Designing an antibody Fv against a helix-turn-helix transcriptional regulator from Arcobacteraceae

Target sequence: MSNINNTQKLLRANQVAKYLGIGLSTVWLYAKQGKITPIKLSHRVTAFYLDEINKKFGIDEVEKSLNGGAL

Starting Fv, numbered sequentially along each chain: VH: QVQLQQPGAELVMPGASVKLSCKASGYTSTDDSMHWVKQRPGEGLEWIGEISPEKGDTNDNQKFKGKATLTVDKSSSTAYMQLSSLTSEDSAVYYCARLRWGIGGPYAIDYWGQGTSVTVSS VL: DIQMTQSPSSLSASLGGKVTITCKASQDIYDALAWYQHKPGKGPRLLIHYASILQPGIPSRFSGSGSGRDYSFSISNLEPVDIATYYCLQLDGSVTFGAGTKLELK

Modelled complex:
Amino acid sequence: MSNINNTQKLLRANQVAKYLGIGLSTVWLYAKQGKITPIKLSHRVTAFYLDEINKKFGIDEVEKSLNGGAL
Amino acid sequence: QVQLQQPGAELVMPGASVKLSCKASGYTSTDDSMHWVKQRPGEGLEWIGEISPEKGDTNDNQKFKGKATLTVDKSSSTAYMQLSSLTSEDSAVYYCARLRWGIGGPYAIDYWGQGTSVTVSS
Amino acid sequence: DIQMTQSPSSLSASLGGKVTITCKASQDIYDALAWYQHKPGKGPRLLIHYASILQPGIPSRFSGSGSGRDYSFSISNLEPVDIATYYCLQLDGSVTFGAGTKLELK
């Protein structure tokens, strides 16, 4: 089952920072620049689509999963 | 330099209302929100609610529904909290505090007023 | 509603020592947690935000860590100026303080 539904996974800003290996302020800078799209889930709760992040940063989901080791 | 100016003390009668003020200066961001926090003598800090000064939208702790009403006067950069139907349980110090927005991250309550001491007595 | 359980309620420690305070959230708060110092007659002071990010101007002897539901705050090399009550605050949508920890020196 590949996972179009799995590619709708949402990450919070701290998870994006850890996933990309960047600072939290850089995540918010990218959101301001339109490099990633902030999704408002509720008042002051913002998330980001994992699929968009993988596409925008050239990340292969299969490769990331294998390299994560905790698969 | 960010400053949040609050009156030092208010003495009020049971059953009355009081309107507490918080005058903001030293910053120009319209995306910041103003938060209100209660502390009774010998007790911890308790969040009351917040207001967006630009839009007037509020987000309130359900515990304070009907007790606290948050407003802003944008022209004077002053936030207000009205406390109604005062009882001895409302005797406390009330702080206003700013939630910072911006490139450095939107999620810090970083500047606080010195608090207004409200005493409800007969 | 997110509940914050802060422990302990009070501490007694020696100058130069180290203390650790914990906060546990009732659900994942995605590192949206801050630590405050509160002294009588003053407004609270932000020490740490996003669980581990030290506020500019705060000494490095203050530190924070944790993730998910479990967060810790430590002060090393305790000084007399550190006598205060310390609070955690969660900011994941709603806003909830921990009950506080009163720090006293022996």
């Amino acid at each position: 089952m590949s996972n179009i539904n799995n590619t709708q996974k949402l990450l919070r800003a701290n998870q994006v920072a850890k996933y990309l290996g960047i600072g939290l302020s850089t995540v918010w800078l990218y959101a301001k620049q339109g490099k990633i799209t902030p999704i408002k889930l509720s008042h002051r709760v913002t998330a980001f689509y994992l699929d968009e992040i993988n596409k925008k940063f050239g990340i292969d989901e299969v490769e990331k999963s294998l390299n994560g080791g905790a698969l | 330099q960010v400053q949040l100016q609050q009156p030092g003390a208010e003495l009020v009668m049971p059953g009355a209302s009081v309107k507490l003020s918080c005058k903001a200066s030293g910053y120009t961001s319209t995306d910041d929100s103003m938060h209100w926090v209660k502390q009774r003598p010998g007790e911890g800090l308790e969040w009351i609610g917040e207001i967006s000064p630009e839009k007037g939208d509020t987000n309130d702790n359900q515990k304070f529904k009907g007790k606290a009403t948050l407003t802003v006067d944008k022209s004077s950069s002053t936030a207000y909290m009205q406390l109604s139907s005062l009882t001895s349980e409302d005797s406390a110090v009330y702080y206003c505090a700013r939630l910072r927005w911006g490139i450095g991250g939107p999620y810090a309550i970083d500047y606080w007023g010195q608090g207004t001491s409200v005493t409800v007595s007969s | 509603d997110i509940q914050m359980t802060q422990s302990p309620s009070s501490l007694s420690a020696s100058l130069g020592g180290k203390v650790t305070i914990t906060c546990k959230a009732s659900q994942d708060i995605y590192d949206a947690l801050a630590w405050y110092q509160h002294k009588p007659g003053k407004g609270p002071r932000l020490l740490i935000h996003y669980a581990s990010i030290l506020q500019p101007g705060i000494p490095s002897r203050f530190s924070g860590s944790g993730s998910g539901r479990d967060y810790s705050f430590s002060i090393s090399n305790l000084e007399p100026v550190d006598i205060a009550t310390y609070y955690c605050l969660q900011l994941d949508g709603s806003v909830t303080f921990g009950a506080g920890t009163k720090l006293e020196l022996k």

Every structure and binding effect described here comes from computation, and none has been measured.

What happens when heavy-chain Y107R is combined with light-chain D31K? Y107, in CDR-H3, rests against target W28 and R44, while D31, in CDR-L1, hydrogen-bonds to target N14. The candidate is predicted to bind far worse than the starting design and has no reliable placement on the target. Added positive charge may be unwelcome near the target's arginines.

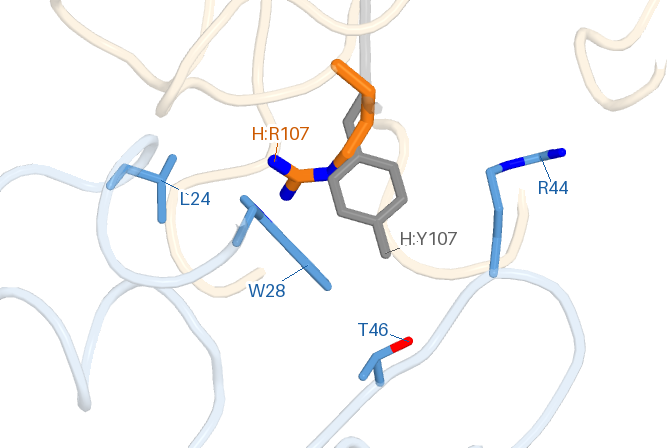
Heavy-chain Y107R, overlaid on the earlier pose near target W28 and R44, with the old side chain gray, the new one orange and target residues blue. In every panel, a dashed line is a polar contact in that particular model; only those that persist from model to model count as bonds in the text.

How do heavy-chain G105K and light-chain D92I fare? G105, in CDR-H3, grazes target W28, and D92, in CDR-L3, forms a salt bridge with target R12. The result is a large predicted loss, with no dependable model of the complex. Isoleucine cannot pair with R12's charge, a plausible cost, though the lysine may contribute too.

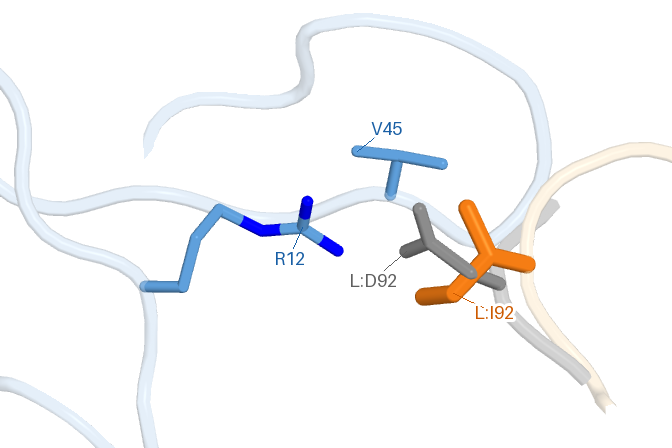
Light-chain D92I, overlaid on the earlier pose beside target R12 and V45.

What about replacing two glycines, through heavy-chain G105Y and light-chain G93V? G105 lies at the edge of target W28, while G93, in CDR-L3, brushes target H43, R44 and V45. This candidate ranks worse than the starting design, and its pose is uncertain. Glycine allows close approaches and unusual backbone angles, which either loop might need.

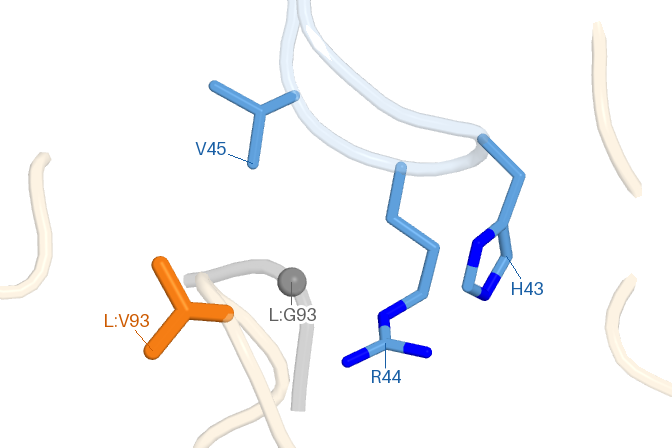
Light-chain G93V with target H43, R44 and V45.

What comes of heavy-chain N59P with light-chain Y30E? N59, in CDR-H2, leans on target H43. Y30, in CDR-L1, lies against target R12 and Q15, and its backbone hydrogen-bonds to target N14. The pair falls far behind in the prediction, without a trustworthy pose. Proline may distort the backbone near H43, and glutamate gives up tyrosine's broad contact surface.

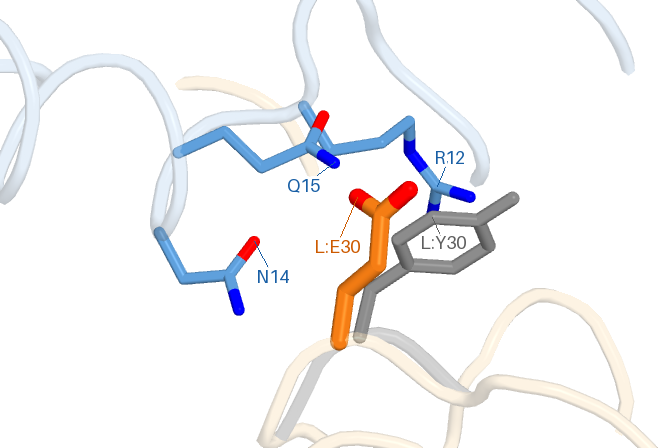
Light-chain Y30E, overlaid on the earlier pose near target R12, N14 and Q15.

What does heavy-chain A108I do alone? This CDR-H3 alanine has no consistent contact with the target. The candidate outperforms the starting design in silico and becomes the incumbent. Isoleucine makes no consistent contact either, but heavy-chain W101 now meets target W28 as heavy-chain Y107 leaves it, and light-chain Y50 reaches target N14. The effect seems indirect, with the bulkier side chain perhaps bracing the loop in a more suitable shape.

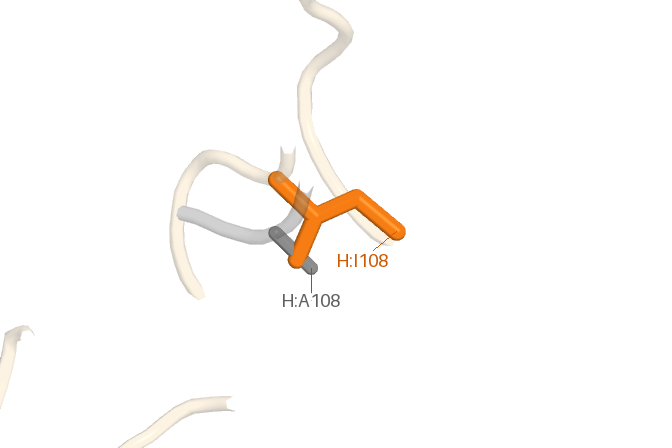
Heavy-chain A108I, with no target residue close enough to be drawn.

With I108 in place, how do heavy-chain E50R and light-chain Y50Q compare? The CDR-H2 glutamate hydrogen-bonds to target H43 and forms a salt bridge with target R44, while the CDR-L2 tyrosine covers target N14 and L24. Binding is predicted to be far worse, and no convincing pose emerges. Arginine would put like charges together at R44, and glutamine offers L24 less nonpolar surface, so either could be responsible.

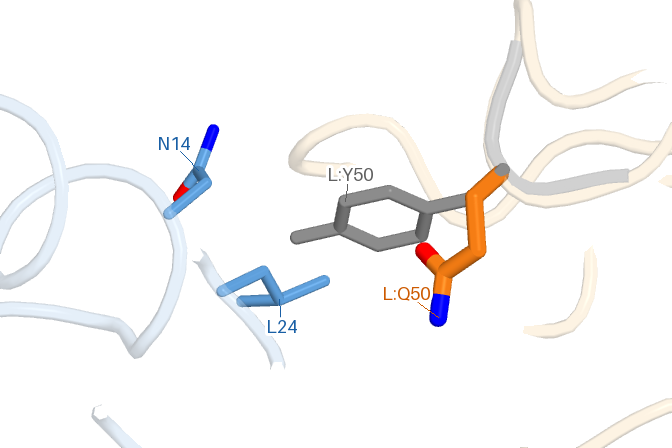
Light-chain Y50Q, overlaid on the earlier pose near target N14 and L24.

What follows from heavy-chain G104P and light-chain Y50V? G104, in CDR-H3, skims target L24, S25 and W28, and Y50 sits against target N14 and L24. The candidate ranks far worse than the incumbent. Proline contacts target W28, A31, K32 and P38, while valine keeps only L24. Light-chain Y30 picks up N14, but light-chain D31 loses its hydrogen bond there and heavy-chain W101 leaves W28. The proline's new contacts may therefore reflect a displaced loop more than a better fit.

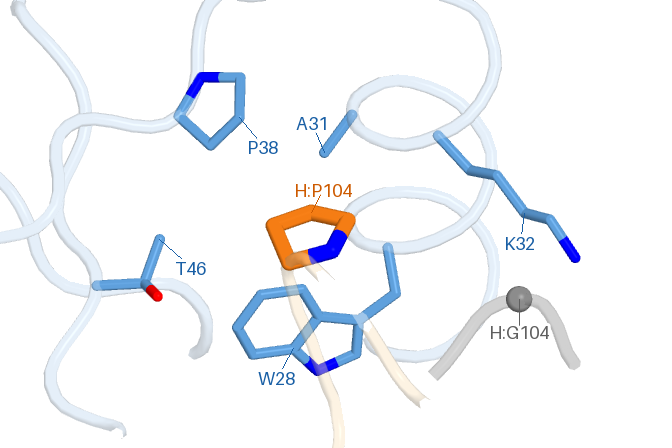
Heavy-chain G104P, with the old binder overlaid on the new pose, near target W28, A31, K32 and P38.

Where do heavy-chain L99H and light-chain D92S lead? L99, in CDR-H3, lies against target R44, and D92 pairs with target R12. The swaps bring a large predicted loss and leave the binding mode unresolved. Serine, like isoleucine before it, removes the charge facing R12. That suggests the acid matters, although neither replacement is tested alone.

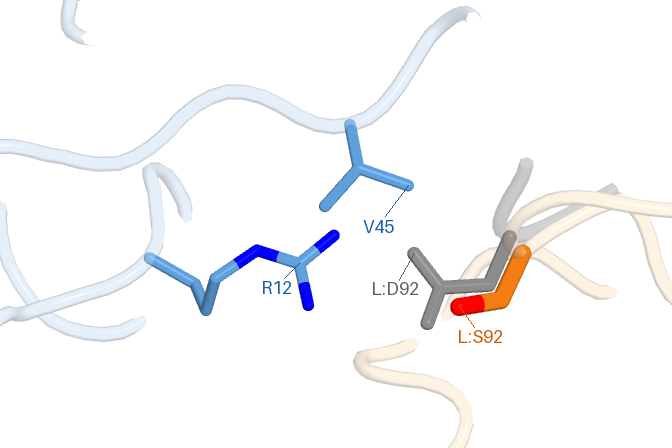
Light-chain D92S, overlaid on the earlier pose beside target R12 and V45.

How does the design respond to heavy-chain S33Q and P106S? S33, in CDR-H1, makes no lasting target contact, while P106, in CDR-H3, now touches target L24. This candidate comes out ahead in the prediction and takes over as the incumbent. Q33 hydrogen-bonds to target R44, whereas S106 has no regular partner. Heavy-chain N59 gains a hydrogen bond to target H43, and the heavy-chain G105 backbone gains one to target W28. Glutamine's longer reach is a plausible explanation, but the swaps cannot be credited separately.

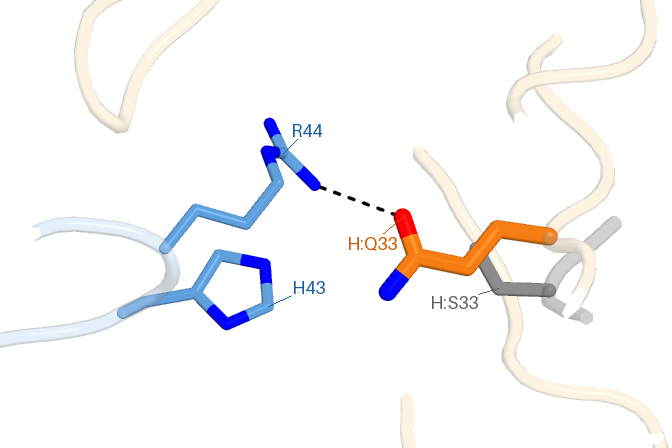
Heavy-chain S33Q with target H43 and R44.

What is the effect of heavy-chain W101Y plus light-chain Y30K? W101, in CDR-H3, rests on target W28, and Y30 on target R12 and Q15. The candidate underperforms badly in silico, and its position on the target is unclear. A smaller ring may cover W28 less well, while lysine brings positive charge next to R12.

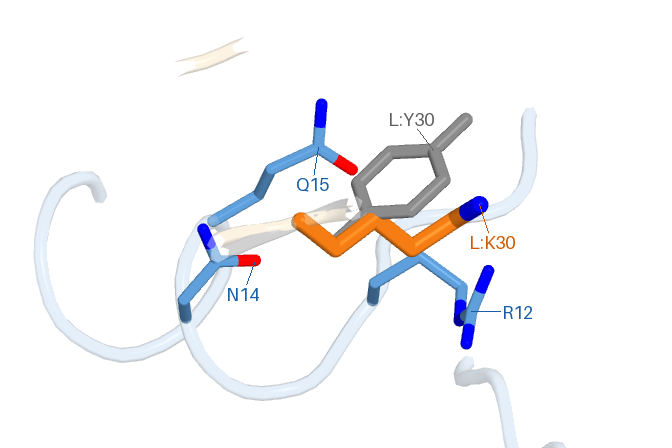
Light-chain Y30K, overlaid on the earlier pose near target R12, N14 and Q15.

What if heavy-chain L99E is paired with heavy-chain S106P, which restores the original proline? L99 contacts target R44 without offsetting its charge, and S106 has no steady contact. The candidate is predicted to bind better and is the new incumbent. E99 forms a salt bridge with R44, and P106 settles against target W28. Elsewhere on the heavy chain, W101 reaches target K32, Y107 hydrogen-bonds to target T46, and Q33 trades its R44 bond for contact with target H43. Heavy-chain G105 loses its bond to W28, and N59 lies less snugly against H43. Charge pairing at R44 likely helps, though the proline may share the credit.

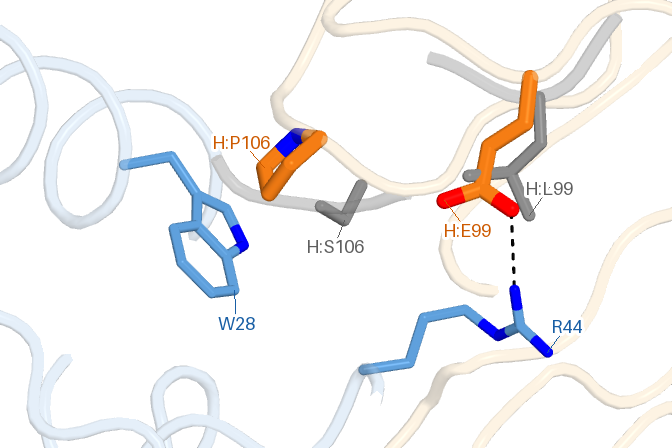
Heavy-chain L99E and S106P, with the old binder overlaid on the new pose, near target W28 and R44.

How do heavy-chain P106F and light-chain Y30Q perform? P106 sits against target W28, and Y30 against target R12. A large predicted loss follows. Phenylalanine still meets W28, and glutamine keeps R12 while adding a hydrogen bond to target N14. However, heavy-chain E50 and N59 lose their bonds to target H43, which now contacts heavy-chain E99 and Y107. That rearrangement may cost more than the new contacts provide.

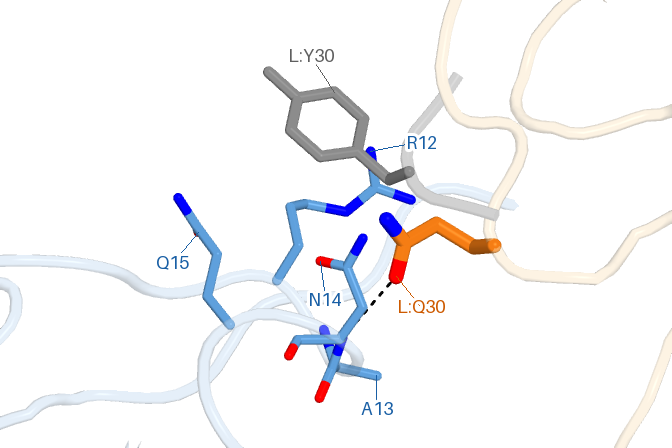
Light-chain Y30Q with target R12, N14 and Q15.

What about smaller replacements at those positions, heavy-chain P106V and light-chain Y30S? Again, the starting contacts are proline with target W28 and tyrosine with target R12. This pair ranks far below the incumbent. Valine leaves W28 and only grazes target L24, while serine hydrogen-bonds to R12. Target H43 again shifts from heavy-chain E50 and N59 toward E99 and Y107, suggesting that an added polar contact does not make up for the altered fit.

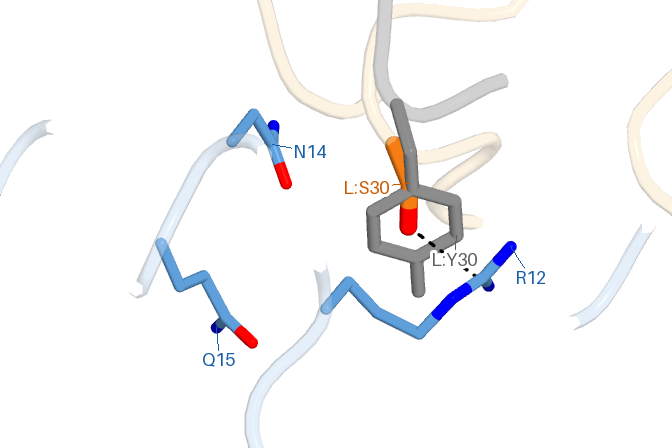
Light-chain Y30S with target R12, N14 and Q15.

What do heavy-chain Y107P and light-chain Y30N bring? Y107 lies along target R44 and hydrogen-bonds to target T46, while Y30 contacts target R12. The candidate is predicted to bind much worse. The new residues still touch R44 and R12, but proline has no hydroxyl for T46, and heavy-chain W101 moves from target W28 and K32 to target K40. Reshaping of CDR-H3 is a likely contributor, alongside the missing light-chain ring.

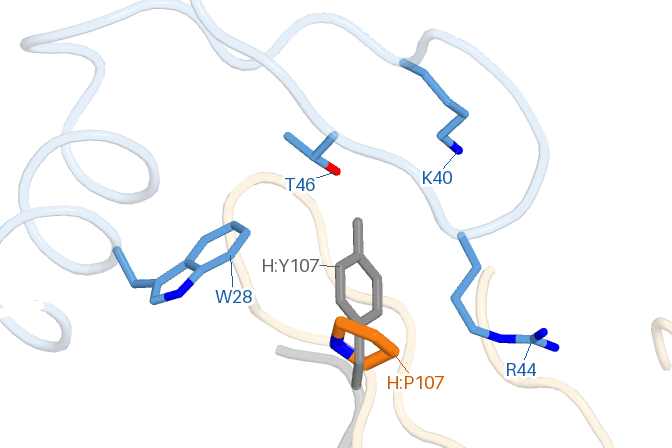
Heavy-chain Y107P with target W28, K40, R44 and T46.

How does heavy-chain E50I work with light-chain S94T? E50 bonds to both target H43 and R44, whereas S94, in CDR-L3, only brushes R44. The candidate comes out far behind in the prediction. Both new residues make just glancing contact with R44. Heavy-chain Q33 leaves H43 and heavy-chain N59 loses its bond there, although the light-chain G93 backbone gains one. Because serine to threonine is conservative, removal of the acid is the likelier cause, consistent with the E50R candidate.

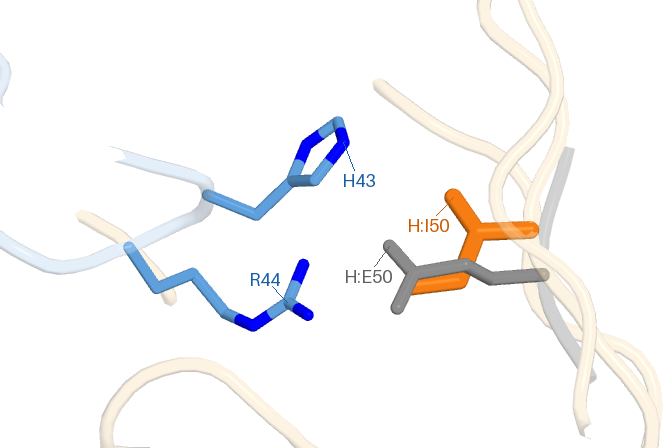
Heavy-chain E50I with target H43 and R44.

What does light-chain L91F change by itself? This CDR-L3 leucine presses against target R44. The candidate ranks about level with the incumbent, and the swap is not kept. Phenylalanine preserves the contact, its backbone hydrogen-bonds to R44, and heavy-chain Y107 regains target W28. The position appears to tolerate a larger hydrophobic residue, but the contacts do not explain why the additions bring no predicted gain.

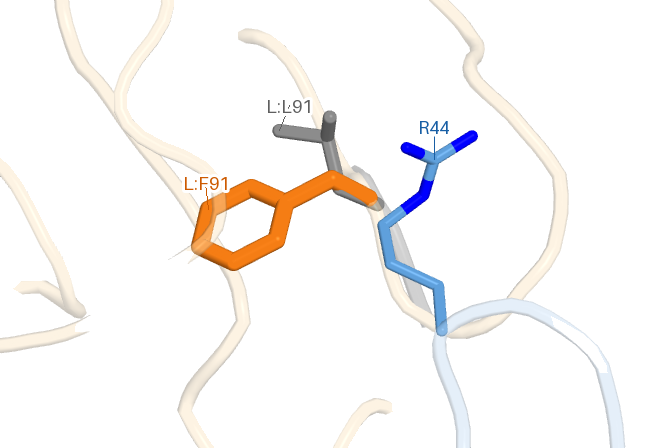
Light-chain L91F with target R44.

And light-chain Y30L by itself? The tyrosine's ring lies against target R12. The swap gives a predicted loss. Leucine touches R12 and target N14, yet heavy-chain E50 sits less closely against target H43 and heavy-chain N59 loses its bond there. This isolated change suggests that a nonpolar side chain is not enough. A flat aromatic ring suits arginine's planar, charged tip, which would fit the predicted losses with every other replacement of Y30.

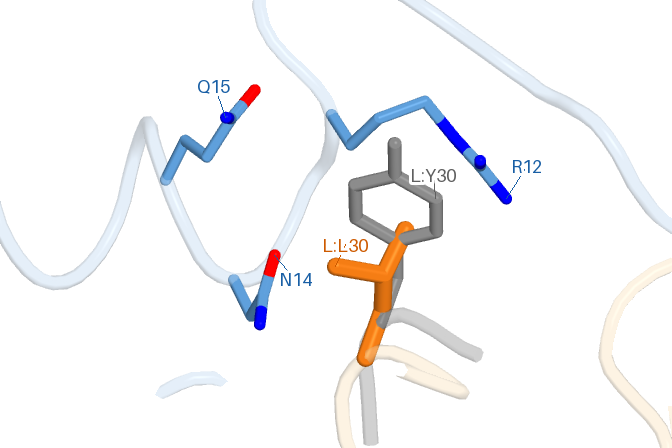
Light-chain Y30L with target R12, N14 and Q15.

What results from heavy-chain P106K with light-chain L91Q? P106 contacts target W28, and L91 contacts target R44. The candidate underperforms the incumbent by a wide margin in silico. Lysine only skims target L24, while glutamine makes the same R44 contacts that phenylalanine did. Heavy-chain E50 and N59 lose their bonds to target H43, as with P106F and P106V. Bulkier residues at 106 may thus disturb the fit, though each comes with a second swap.

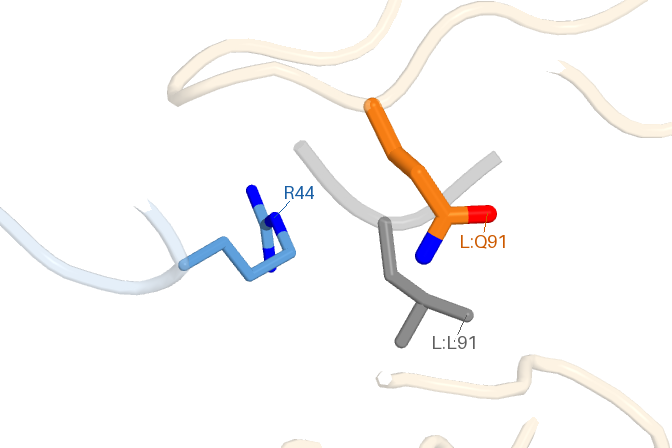
Light-chain L91Q with target R44.

The best design overall carries heavy-chain S33Q, L99E and A108I, with P106 restored and the light chain unchanged. It is predicted to bind far better than the starting design, and its interface is modelled with confidence.

Final Fv: VH: QVQLQQPGAELVMPGASVKLSCKASGYTSTDDQMHWVKQRPGEGLEWIGEISPEKGDTNDNQKFKGKATLTVDKSSSTAYMQLSSLTSEDSAVYYCARERWGIGGPYIIDYWGQGTSVTVSS VL: DIQMTQSPSSLSASLGGKVTITCKASQDIYDALAWYQHKPGKGPRLLIHYASILQPGIPSRFSGSGSGRDYSFSISNLEPVDIATYYCLQLDGSVTFGAGTKLELK

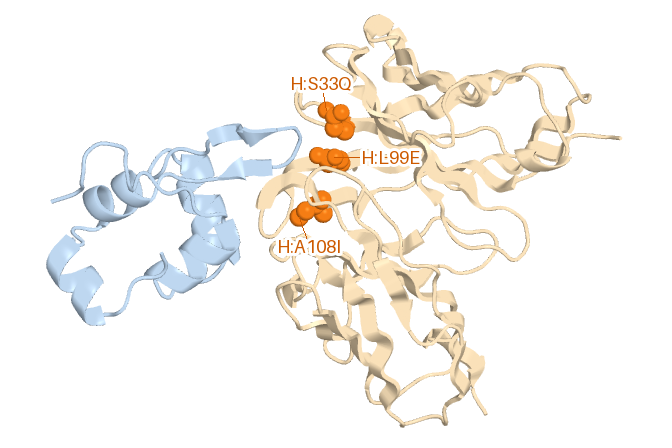
The whole final complex, with the target pale blue, the binder pale orange and the side chains that differ from the start as orange spheres.

So what does this target want from a binder? At the target's H43 and R44 loop, the predictions favor acids at heavy-chain 50 and 99 to pair with R44, with heavy-chain E50, N59 and Q33 holding H43. Heavy-chain Y107 flanks R44 and bonds to target T46. Light-chain 91 accepts leucine or phenylalanine beside R44, and light-chain G93 supplies a backbone hydrogen bond. At target R12, they favor an acid at light-chain 92 and tyrosine at light-chain 30, with light-chain D31 against target N14.

On the target's helical surface around L24, W28 and K32, the predictions favor rings: heavy-chain W101 and P106, and light-chain Y50. Isoleucine at heavy-chain 108 seems to help indirectly. They disfavor putting positive charge near the target's arginines, removing the acids that pair with them, and replacing the contacting aromatics or the glycines of CDR-H3 and CDR-L3. Most of these cautions rest on paired swaps, so they are less certain than the single-swap results for heavy-chain A108I and light-chain Y30L and L91F.